User: The target is a copper amine oxidase-like N-terminal domain-containing protein from an Omnitrophica bacterium, possibly just one domain of it.

Target: MAVGSFVTAVLTPNPVYYTYGPGETVYIEGDTIILNNDQQVPVQTYVEQTATIADSAPEVDPEQVEWMPLGVFALVDDEDPDPTQVVQLTVSKEGILAGMYQNTTTDTTVPLEGMVEPETGKAVFKPAEKDYPLVETGLYNLIEDNAQALVFYDADTVQEKTLVRLDQPEDEEGVEGQ

Starting minibinder: MSIKEEGKELQKELGLDEDSKVVKYLKSGNYVSFFVLLYKVIEKTKDDEKREKFIKIYRKLLEEWIKKILNQ

Structure prediction before any mutation:
């Protein structure tokens, strides 16, 4: 089963794409988050709500769960021709996120944990056993080539980043089946 | 040595049977779920010396796979 079909048929049929900036799904203005329904939320409250999503994942035996790969992504600020931060993500039919962060220059490997909120389509993950960095994006963002995301480094520090897909189903330089 | 070959050697040392999801993901080429789940299995190894050995093998396999993705 392709990941897009898994997401739409098993997790949520409602496509919600998270975009960041003025007039987008989520806009950060100083210490206030402005949502696209004009609701305003203090950044600290928003971070707490986002963290709660990640921490809501039920305890499961990971060998008893069917994992569907979301992909391999570079975590970048803007265009970055030299991706050093690599994120691998997989998801269960229950919306449980698991993954692995790797920094390719420091040989650092850190497991990731999180959850998808099906009502909103929000996907949230963070390093296991830590509160930060806390990453939010849309589940539907993650099945595309570029996923806008927010990264919270603490309750007061947030950056907009992009998860750029690295695992292409089509080759970029040659022809499949050569 | 390929990811499939080195993964099989690690599977044997971890005592994973053919019905484990780790083995199934490796055989089916679902390398993302393979690496994520394999790490969780390695973390449960109680013998510190074996666990550190397995983590070193794990990191080499992961590095090789990521290099292939980055260089394609």
């Amino acid at each position: 089963m392709a990941v897009g079909s898994f997401v739409t048929a098993v997790l949520t049929p409602n496509p919600v794409y998270y975009t960041y900036g003025p007039g987008e799904t989520v806009y950060i203005e100083g210490d206030t988050i402005i949502l696209n329904n004009d609701q305003q939320v203090p950044v600290q409250t928003y971070v707490e709500q986002t963290a709660t999503i990640a921490d809501s994942a039920p305890e499961v035996d990971p060998e008893q769960v069917e994992w569907m790969p979301l992909g391999v992504f570079a975590l970048v600020d803007d265009e970055d021709p030299d991706p050093t931060q690599v994120v691998q993500l997989t998801v269960s039919k229950e919306g449980i996120l698991a993954g692995m962060y790797q920094n390719t220059t420091t040989d650092t490997t850190v497991p990731l944990e999180g959850m998808v909120e099906p009502e909103t389509g929000k996907a949230v993950f963070k390093p296991a056993e830590k509160d930060y960095p806390l990453v939010e994006t849309g589940l539907y963002n993650l099945i595309e080539d570029n996923a806008q995301a927010l990264v919270f480094y603490d309750a007061d520090t947030v950056q907009e980043k992009t998860l750029v897909r690295l695992d292409q189903p089509e080759d970029e330089e040659g022809v499949e089946g050569q | 040595m390929s990811i499939k070959e080195e993964g099989k050697e690690l599977q044997k040392e971890l005592g994973l049977d053919e019905d484990s999801k780790v083995v199934k993901y490796l055989k089916s080429g679902n390398y993302v779920s393979f690496f994520v789940l394999l790490y969780k299995v390695i973390e449960k190894t109680k013998d510190d010396e074996k666990r550190e050995k397995f983590i070193k093998i794990y990191r080499k396999l992961l590095e090789e796979w990521i290099k292939k993705i980055l260089n394609q």

How does the binder sit?

Expert: Its third and fourth helices lie across the target's strands, around target Gln88, Thr90 and Met100, while its second helix meets target Glu63 to Trp67. All structures and outcomes here come from computation, not experiment. Each candidate is compared with the template, the best design so far. Substituted residues are always the binder's, and their partners the target's.

User: Lys21 forms a salt bridge with Glu66, Asn30 and Val32 touch Pro69, and Val36 rests on Thr90, Ala98 and Gly99. True or false: Lys21 to Ile, Asn30 to Met, Val32 to Ile and Val36 to Thr would cost predicted binding.

Expert: True, much is lost, and no reliable pose emerges. Removing the salt bridge may contribute, but no substitution is isolated.

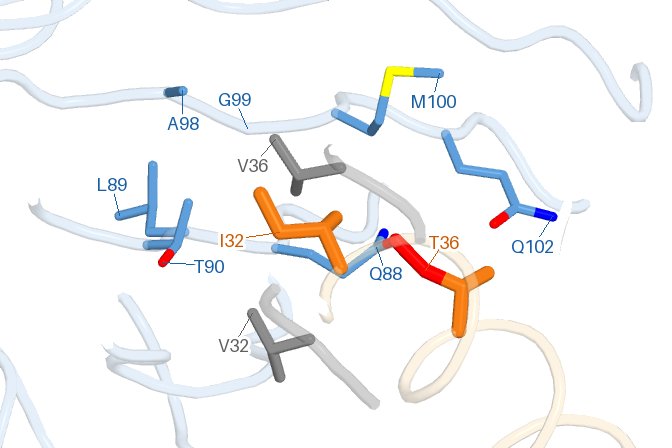
Val32 to Ile and Val36 to Thr near target Gln88 and Thr90, with old side chains gray, new ones orange and target residues blue. Each close-up shows one of several predicted models, with close polar atoms joined by dashes; some don't hold up in repeat predictions, and the text doesn't count them.

User: Leu37 touches Pro62, Glu49 has no steady partner, and Leu62 meets Gln102. Is predicted binding gained or reduced with Leu37 to Ile, Glu49 to Lys and Leu62 to Asn?

Expert: Gained, so this becomes the template. Ile37 adds Trp67, Asn62 hydrogen-bonds to Gln88 and Gln102, and Lys49 stays uninvolved. Both better packing and amide pairing could help.

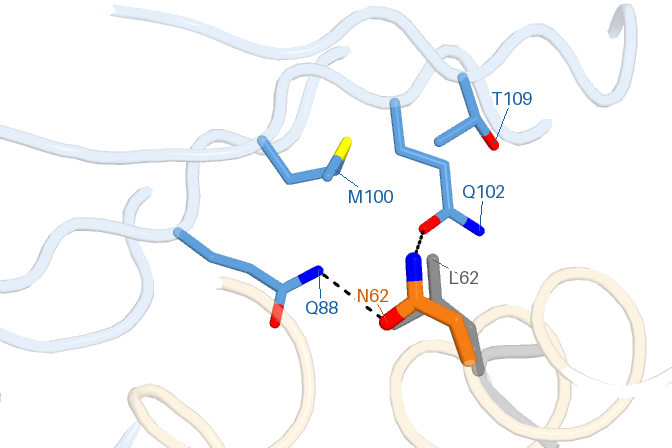
Leu62 to Asn beside target Gln88 and Gln102.

User: Tyr39 lies against Met100 and Pro111, Arg59 grazes Asp107 and Thr109, and Ile69 contacts Leu166. Can you tell me whether Tyr39 to Val, Arg59 to Asn and Ile69 to Ser damage the modelled interface?

Expert: Yes, predicted binding suffers badly, and the pose becomes uncertain. Shrinking two side chains probably strips away hydrophobic contact.

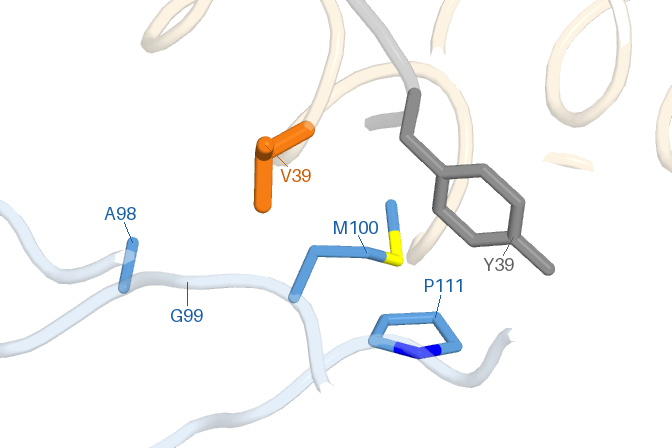
Tyr39 to Val near target Met100 and Pro111.

User: Lys8 and Gln72 lack steady partners, while Val36 touches Gln88, Thr90, Ala98 and Gly99. Choose a label for Lys8 to Leu, Val36 to Thr and Gln72 to Asn: beneficial, detrimental or neutral.

Expert: Beneficial in the prediction, and all three carry forward. Asn72 hydrogen-bonds to the Asp167 backbone and meets Pro169, plausibly anchoring the binder's tail. Thr36 keeps three of valine's partners, and Leu8 has none.

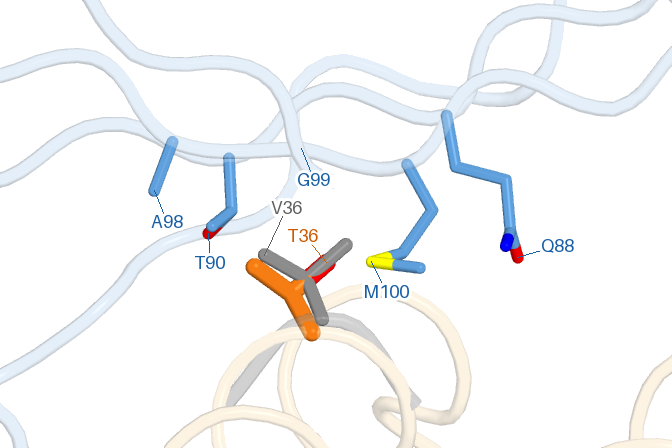
Val36 to Thr beside target Thr90, Ala98 and Gly99.

User: Phe35 brushes Gln88 and Met100, Arg59 brushes Thr109, and Asn72 holds Asp167 and Pro169. Would Phe35 to Met, Arg59 to Leu and Asn72 to Met hurt the predicted grip?

Expert: Yes, severely, leaving no dependable pose. Methionine cannot replace asparagine's side-chain hydrogen bond, which may be part of the cause.

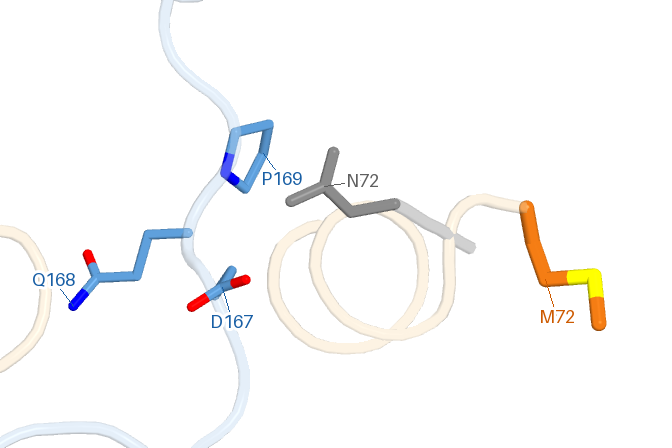
Asn72 to Met, laid onto the template's pose, near target Asp167 and Pro169.

User: Asn30 contacts Pro69 and the Trp67 backbone; Val32, Gly71, Gln88 and Leu89; Phe35, lightly, Gln88 and Met100; and Ile69, Val72 and Leu166. Are Asn30 to Phe, Val32 to Leu, Phe35 to Ile and Ile69 to Leu predicted to make the binder stickier?

Expert: No, far less sticky in the model, which cannot place it confidently. These hydrophobic replacements may have the wrong shapes, and Phe30 gives up a hydrogen-bonding side chain.

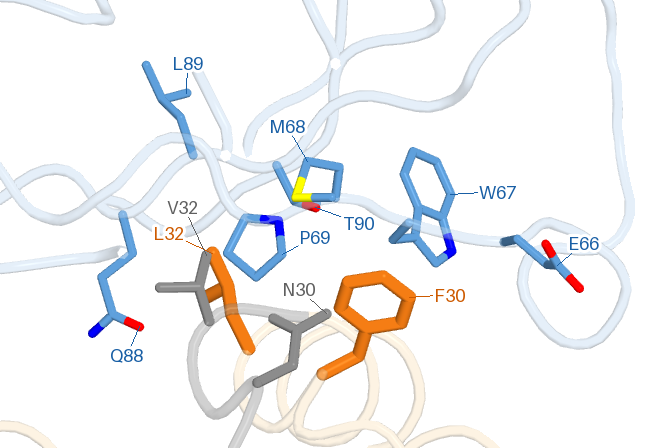
Val32 to Leu and Asn30 to Phe near target Trp67, Pro69 and Gln88.

User: Leu16 skims Glu63, Lys44 pairs with Asp61, Asn62 hydrogen-bonds to Gln102, and Trp65 skims Gln88 and Gln168. True or false: Leu16 to Phe, Lys44 to Tyr, Asn62 to Gly and Trp65 to Val would cost predicted binding.

Expert: True, heavily, with no trustworthy pose. A salt bridge and a hydrogen bond are forfeited, and glycine may destabilize the helix.

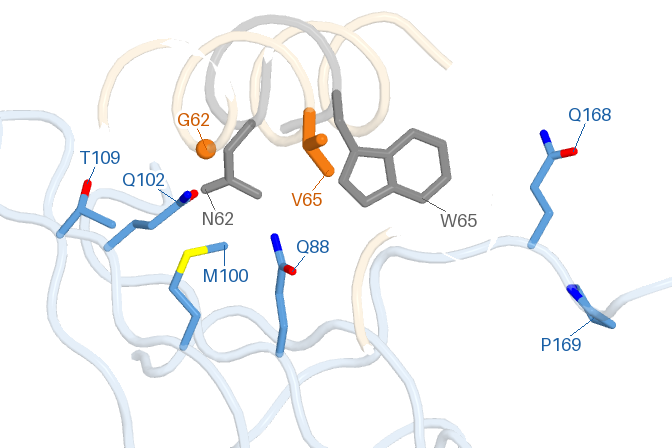
Asn62 to Gly and Trp65 to Val near target Gln88, Gln102 and Gln168.

User: Val32 sits against Gly71, Gln88 and Leu89, Thr36 against Thr90, Ala98 and Gly99, and Trp65 lightly against Gln88 and Gln168. Is predicted binding gained or reduced with Val32 to Phe, Thr36 to Lys and Trp65 to Leu?

Expert: Sharply reduced, and the placement is unresolved. Positions 32 and 36 lie close to the target's strands and probably lack room for large side chains.

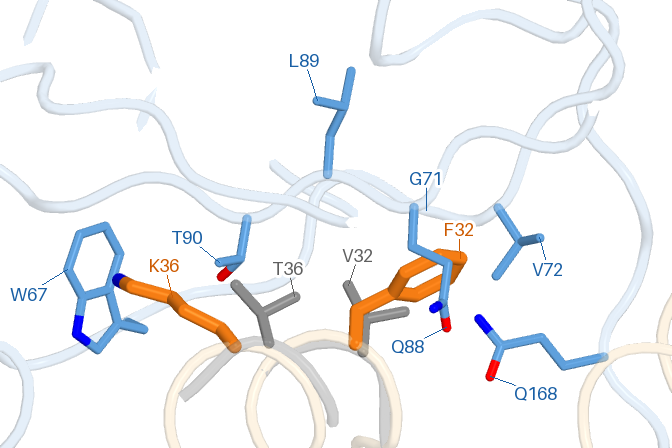
Val32 to Phe and Thr36 to Lys, laid onto the template's pose, near target Gly71, Gln88 and Thr90.

User: Phe35 grazes Gln88 and Met100, Lys40 touches Pro62, Val41 touches Glu63, and Ile66 meets Val86 and Gln102. Do Phe35 to Gln, Lys40 to Arg, Val41 to Ile and Ile66 to Val damage the modelled interface?

Expert: Yes, predicted binding falls steeply, without a credible pose. The contacts offer little explanation, though Phe35 might support the binder's own fold.

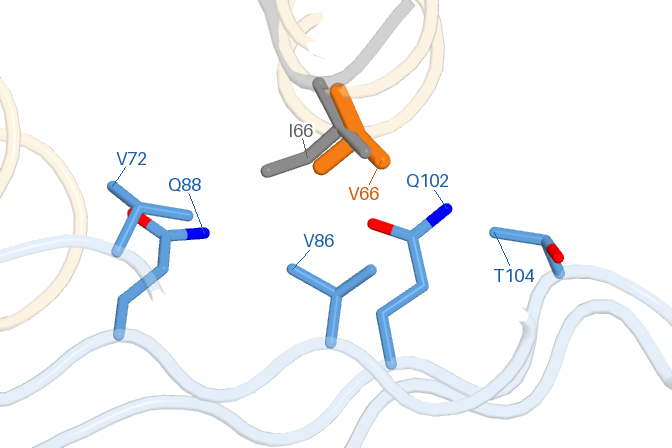
Ile66 to Val near target Val86 and Gln102.

User: Lys21 pairs with Glu66, Tyr39 covers Met100 and Pro111, and Arg59 just reaches Thr109. Which label fits Lys21 to Tyr, Tyr39 to Phe and Arg59 to Gln?

Expert: Neutral in the prediction, so the template stays. Tyr21 lies along Gln64, Val65 and Glu66, Phe39 keeps both partners, and Gln59 has none. Neither that salt bridge nor Tyr39's hydroxyl seems essential.

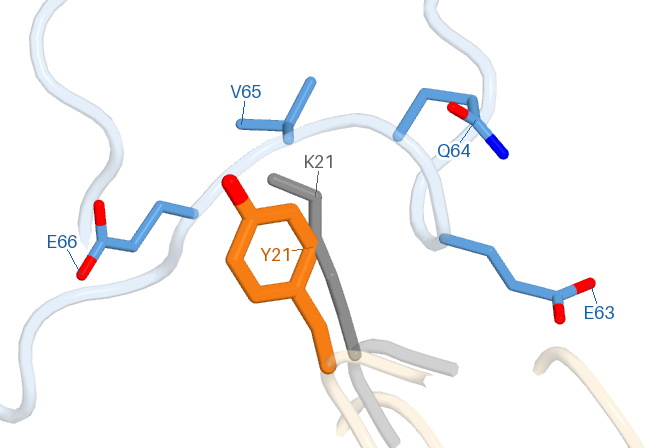
Lys21 to Tyr beside target Gln64, Val65 and Glu66.

User: Met1 and Ser2 have no steady partners, Ser33 hydrogen-bonds to Thr90, and Asn62 to Gln102. Would Met1 to Arg, Ser2 to Thr, Ser33 to Asn and Asn62 to Phe hurt the predicted grip?

Expert: No, they improve it, giving a new template. Asn33 keeps Thr90 and adds Pro69 and a hydrogen bond to the Trp67 backbone. Phe62 spreads across Gln88, Met100, Gln102 and Thr109, while Arg1 and Thr2 stay free. The broader coverage apparently outweighs hydrogen bonds lost at binder positions 25 and 62.

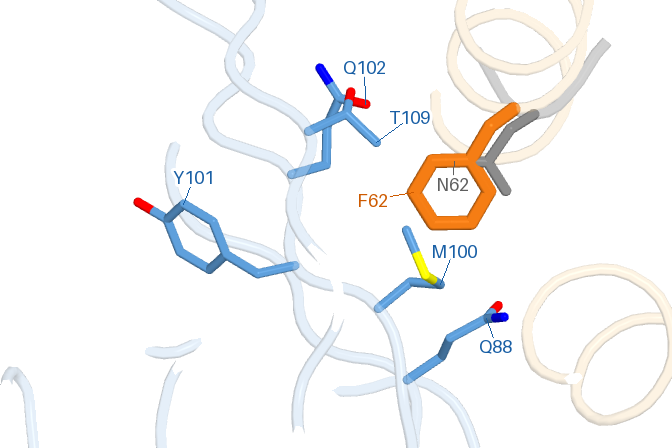
Asn62 to Phe against target Gln88, Met100, Gln102 and Thr109.

User: Asn30 grazes Pro69, Glu63 sits near the like-charged Asp107, and Ile69 touches Val72 and Leu166. Are Asn30 to Ile, Glu63 to Asn and Ile69 to Tyr predicted to make it stickier?

Expert: No, less sticky in the model. Ile30 rests on Pro69, Asn63 hydrogen-bonds to Gln102, and Tyr69 adds Asp167. However, binder Tyr31 and Trp65 lose hydrogen bonds to Asp171 and Gln88, perhaps displaced by the bulkier Tyr69.

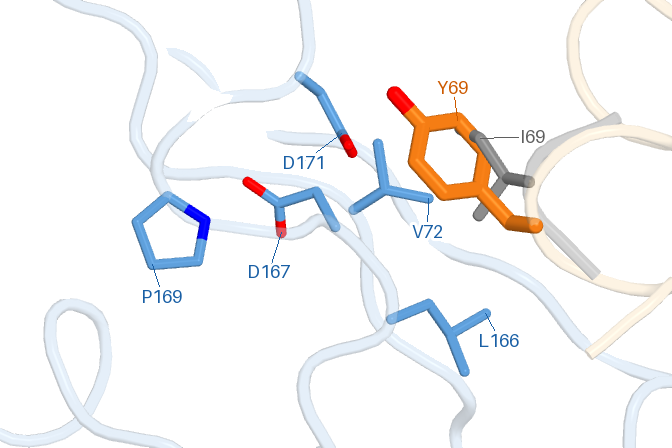
Ile69 to Tyr near target Val72, Leu166 and Asp167.

User: Tyr31 hydrogen-bonds to Asp171, Thr36 and Trp65 both hydrogen-bond to Gln88, and Ile37 touches Pro62 and Trp67. True or false: Tyr31 to Asn, Thr36 to Val, Ile37 to Trp and Trp65 to Glu would cost predicted binding.

Expert: True, a great deal, and no firm pose remains. Those hydrogen bonds are probably disrupted, and Glu65 brings negative charge to an acidic target.

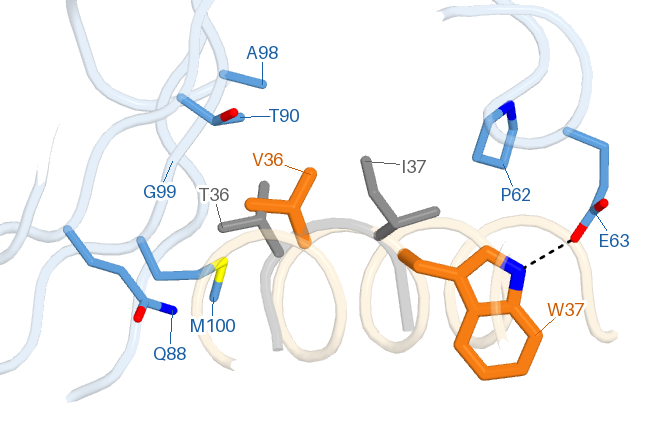
Thr36 to Val and Ile37 to Trp near target Pro62, Gln88 and Thr90.

User: Val32 contacts Pro69, Gly71 and Gln88; Ile37, Pro62 and Trp67; and Lys40, Pro62. Is predicted binding gained or reduced with Val32 to Met, Ile37 to Met and Lys40 to Phe?

Expert: Greatly reduced. Met32 adds Val72, Met37 trades Trp67 for Glu63, and Phe40 adds Ala98, but binder Trp65 loses its hydrogen bond to Gln88. The new side chains may disturb a close fit.

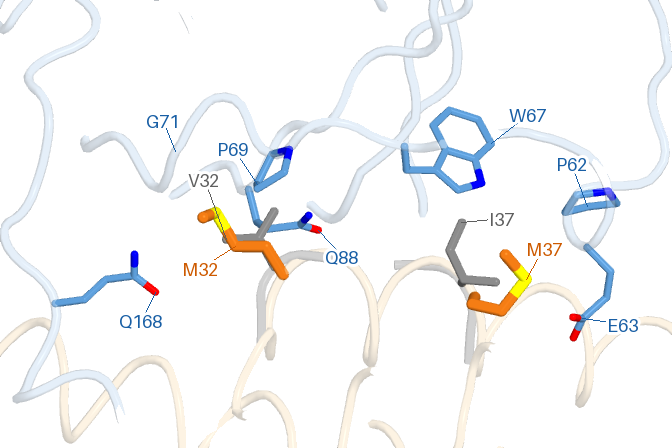
Val32 to Met and Ile37 to Met near target Pro62, Trp67 and Gln88.

User: Tyr31 hydrogen-bonds to Asp171, Asn33 bridges Trp67 and Thr90, and Phe35 skims Gln88 and Met100. Do Tyr31 to Phe, Asn33 to Leu and Phe35 to Ile damage the modelled interface?

Expert: Yes, predicted binding drops drastically, and the pose is in doubt. Deleting the hydroxyl and amide behind those bonds is a plausible cause.

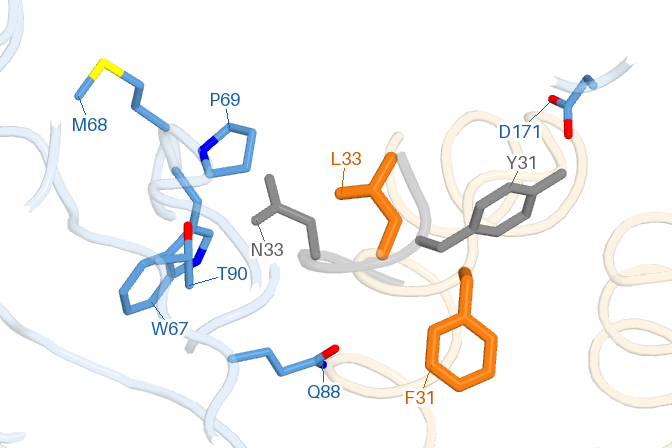
Asn33 to Leu and Tyr31 to Phe, laid onto the template's pose, near target Trp67, Thr90 and Asp171.

User: Glu6, Leu14 and Asp17 make no steady contact, and Glu63 remains near Asp107. Which label fits Glu6 to Lys, Leu14 to Met, Asp17 to Ser and Glu63 to Ser?

Expert: Beneficial in the prediction, and this becomes the template. Ser63 hydrogen-bonds to Gln102, while the others stay out of contact. Shedding negative charge probably eases repulsion, though Asn63 made a similar bond in a losing candidate, so position 63 cannot claim sole credit.

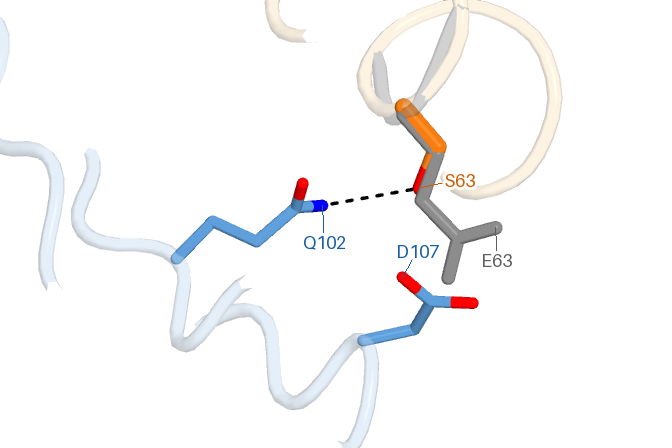
Glu63 to Ser near target Gln102 and Asp107.

User: Thr2 brushes Glu172, Ile37 touches Pro62 and Trp67, and Ile69 touches Val72 and Leu166. Would Thr2 to Arg, Ile37 to Gly and Ile69 to Met hurt the predicted grip?

Expert: Yes, greatly, with no convincing pose. Glycine removes a packing side chain, and flexible methionine may fit less well than isoleucine.

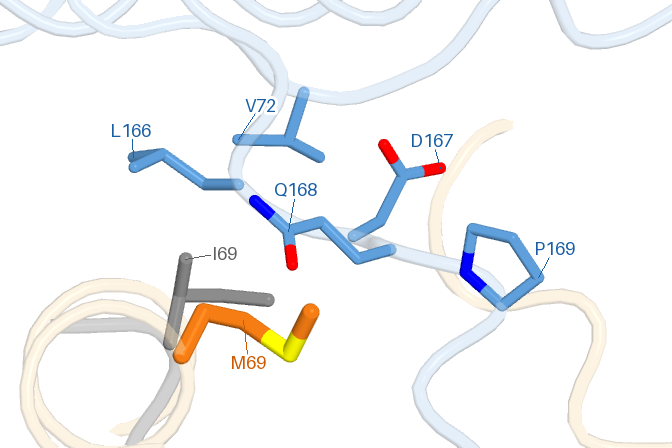
Ile69 to Met near target Val72 and Leu166.

User: Which design is best overall?

Expert: The template that introduced Ser63, with a confidently modelled interface and far better predicted binding than the start.

Final design: RTIKEKGLELQKEMGLSEDSKVVKYLKSGNYVNFFTILYKVIEKTKDDKKREKFIKIYRKLFSEWIKKILNN

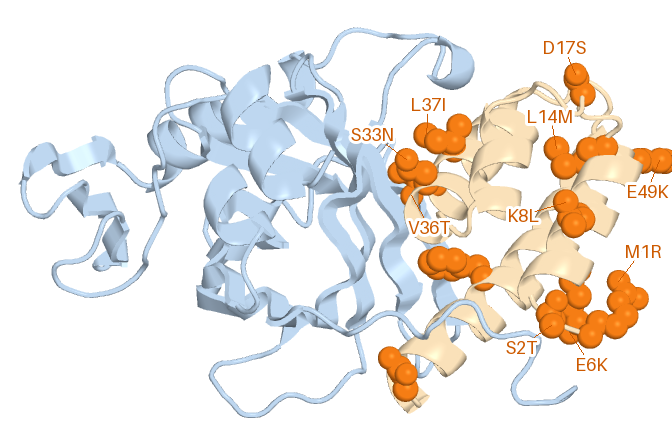
The final complex, target pale blue and binder pale orange, with side chains that differ from the start as orange spheres.

User: What does this target want from a binder?

Expert: The predictions favor compact binder residues against the strands: Val32 and Thr36 by target Gln88, and Asn33 bridging target Trp67 and Thr90. Around them, they favor aromatics at binder positions 39 and 62 over target Met100, Trp65 by target Gln88, and isoleucines at 37 and 69 against target Pro62 and Leu166 respectively. At the edges, binder Tyr31, Lys44, Ser63 and Asn72 supply polar partners for target Asp171, Asp61, Gln102 and the Asp167 backbone.

They disfavor added bulk at binder positions 32 and 36, negative charge near target Asp107, and replacing Phe35, Trp65 or Ile69. Because substitutions come in groups, each preference is an inference.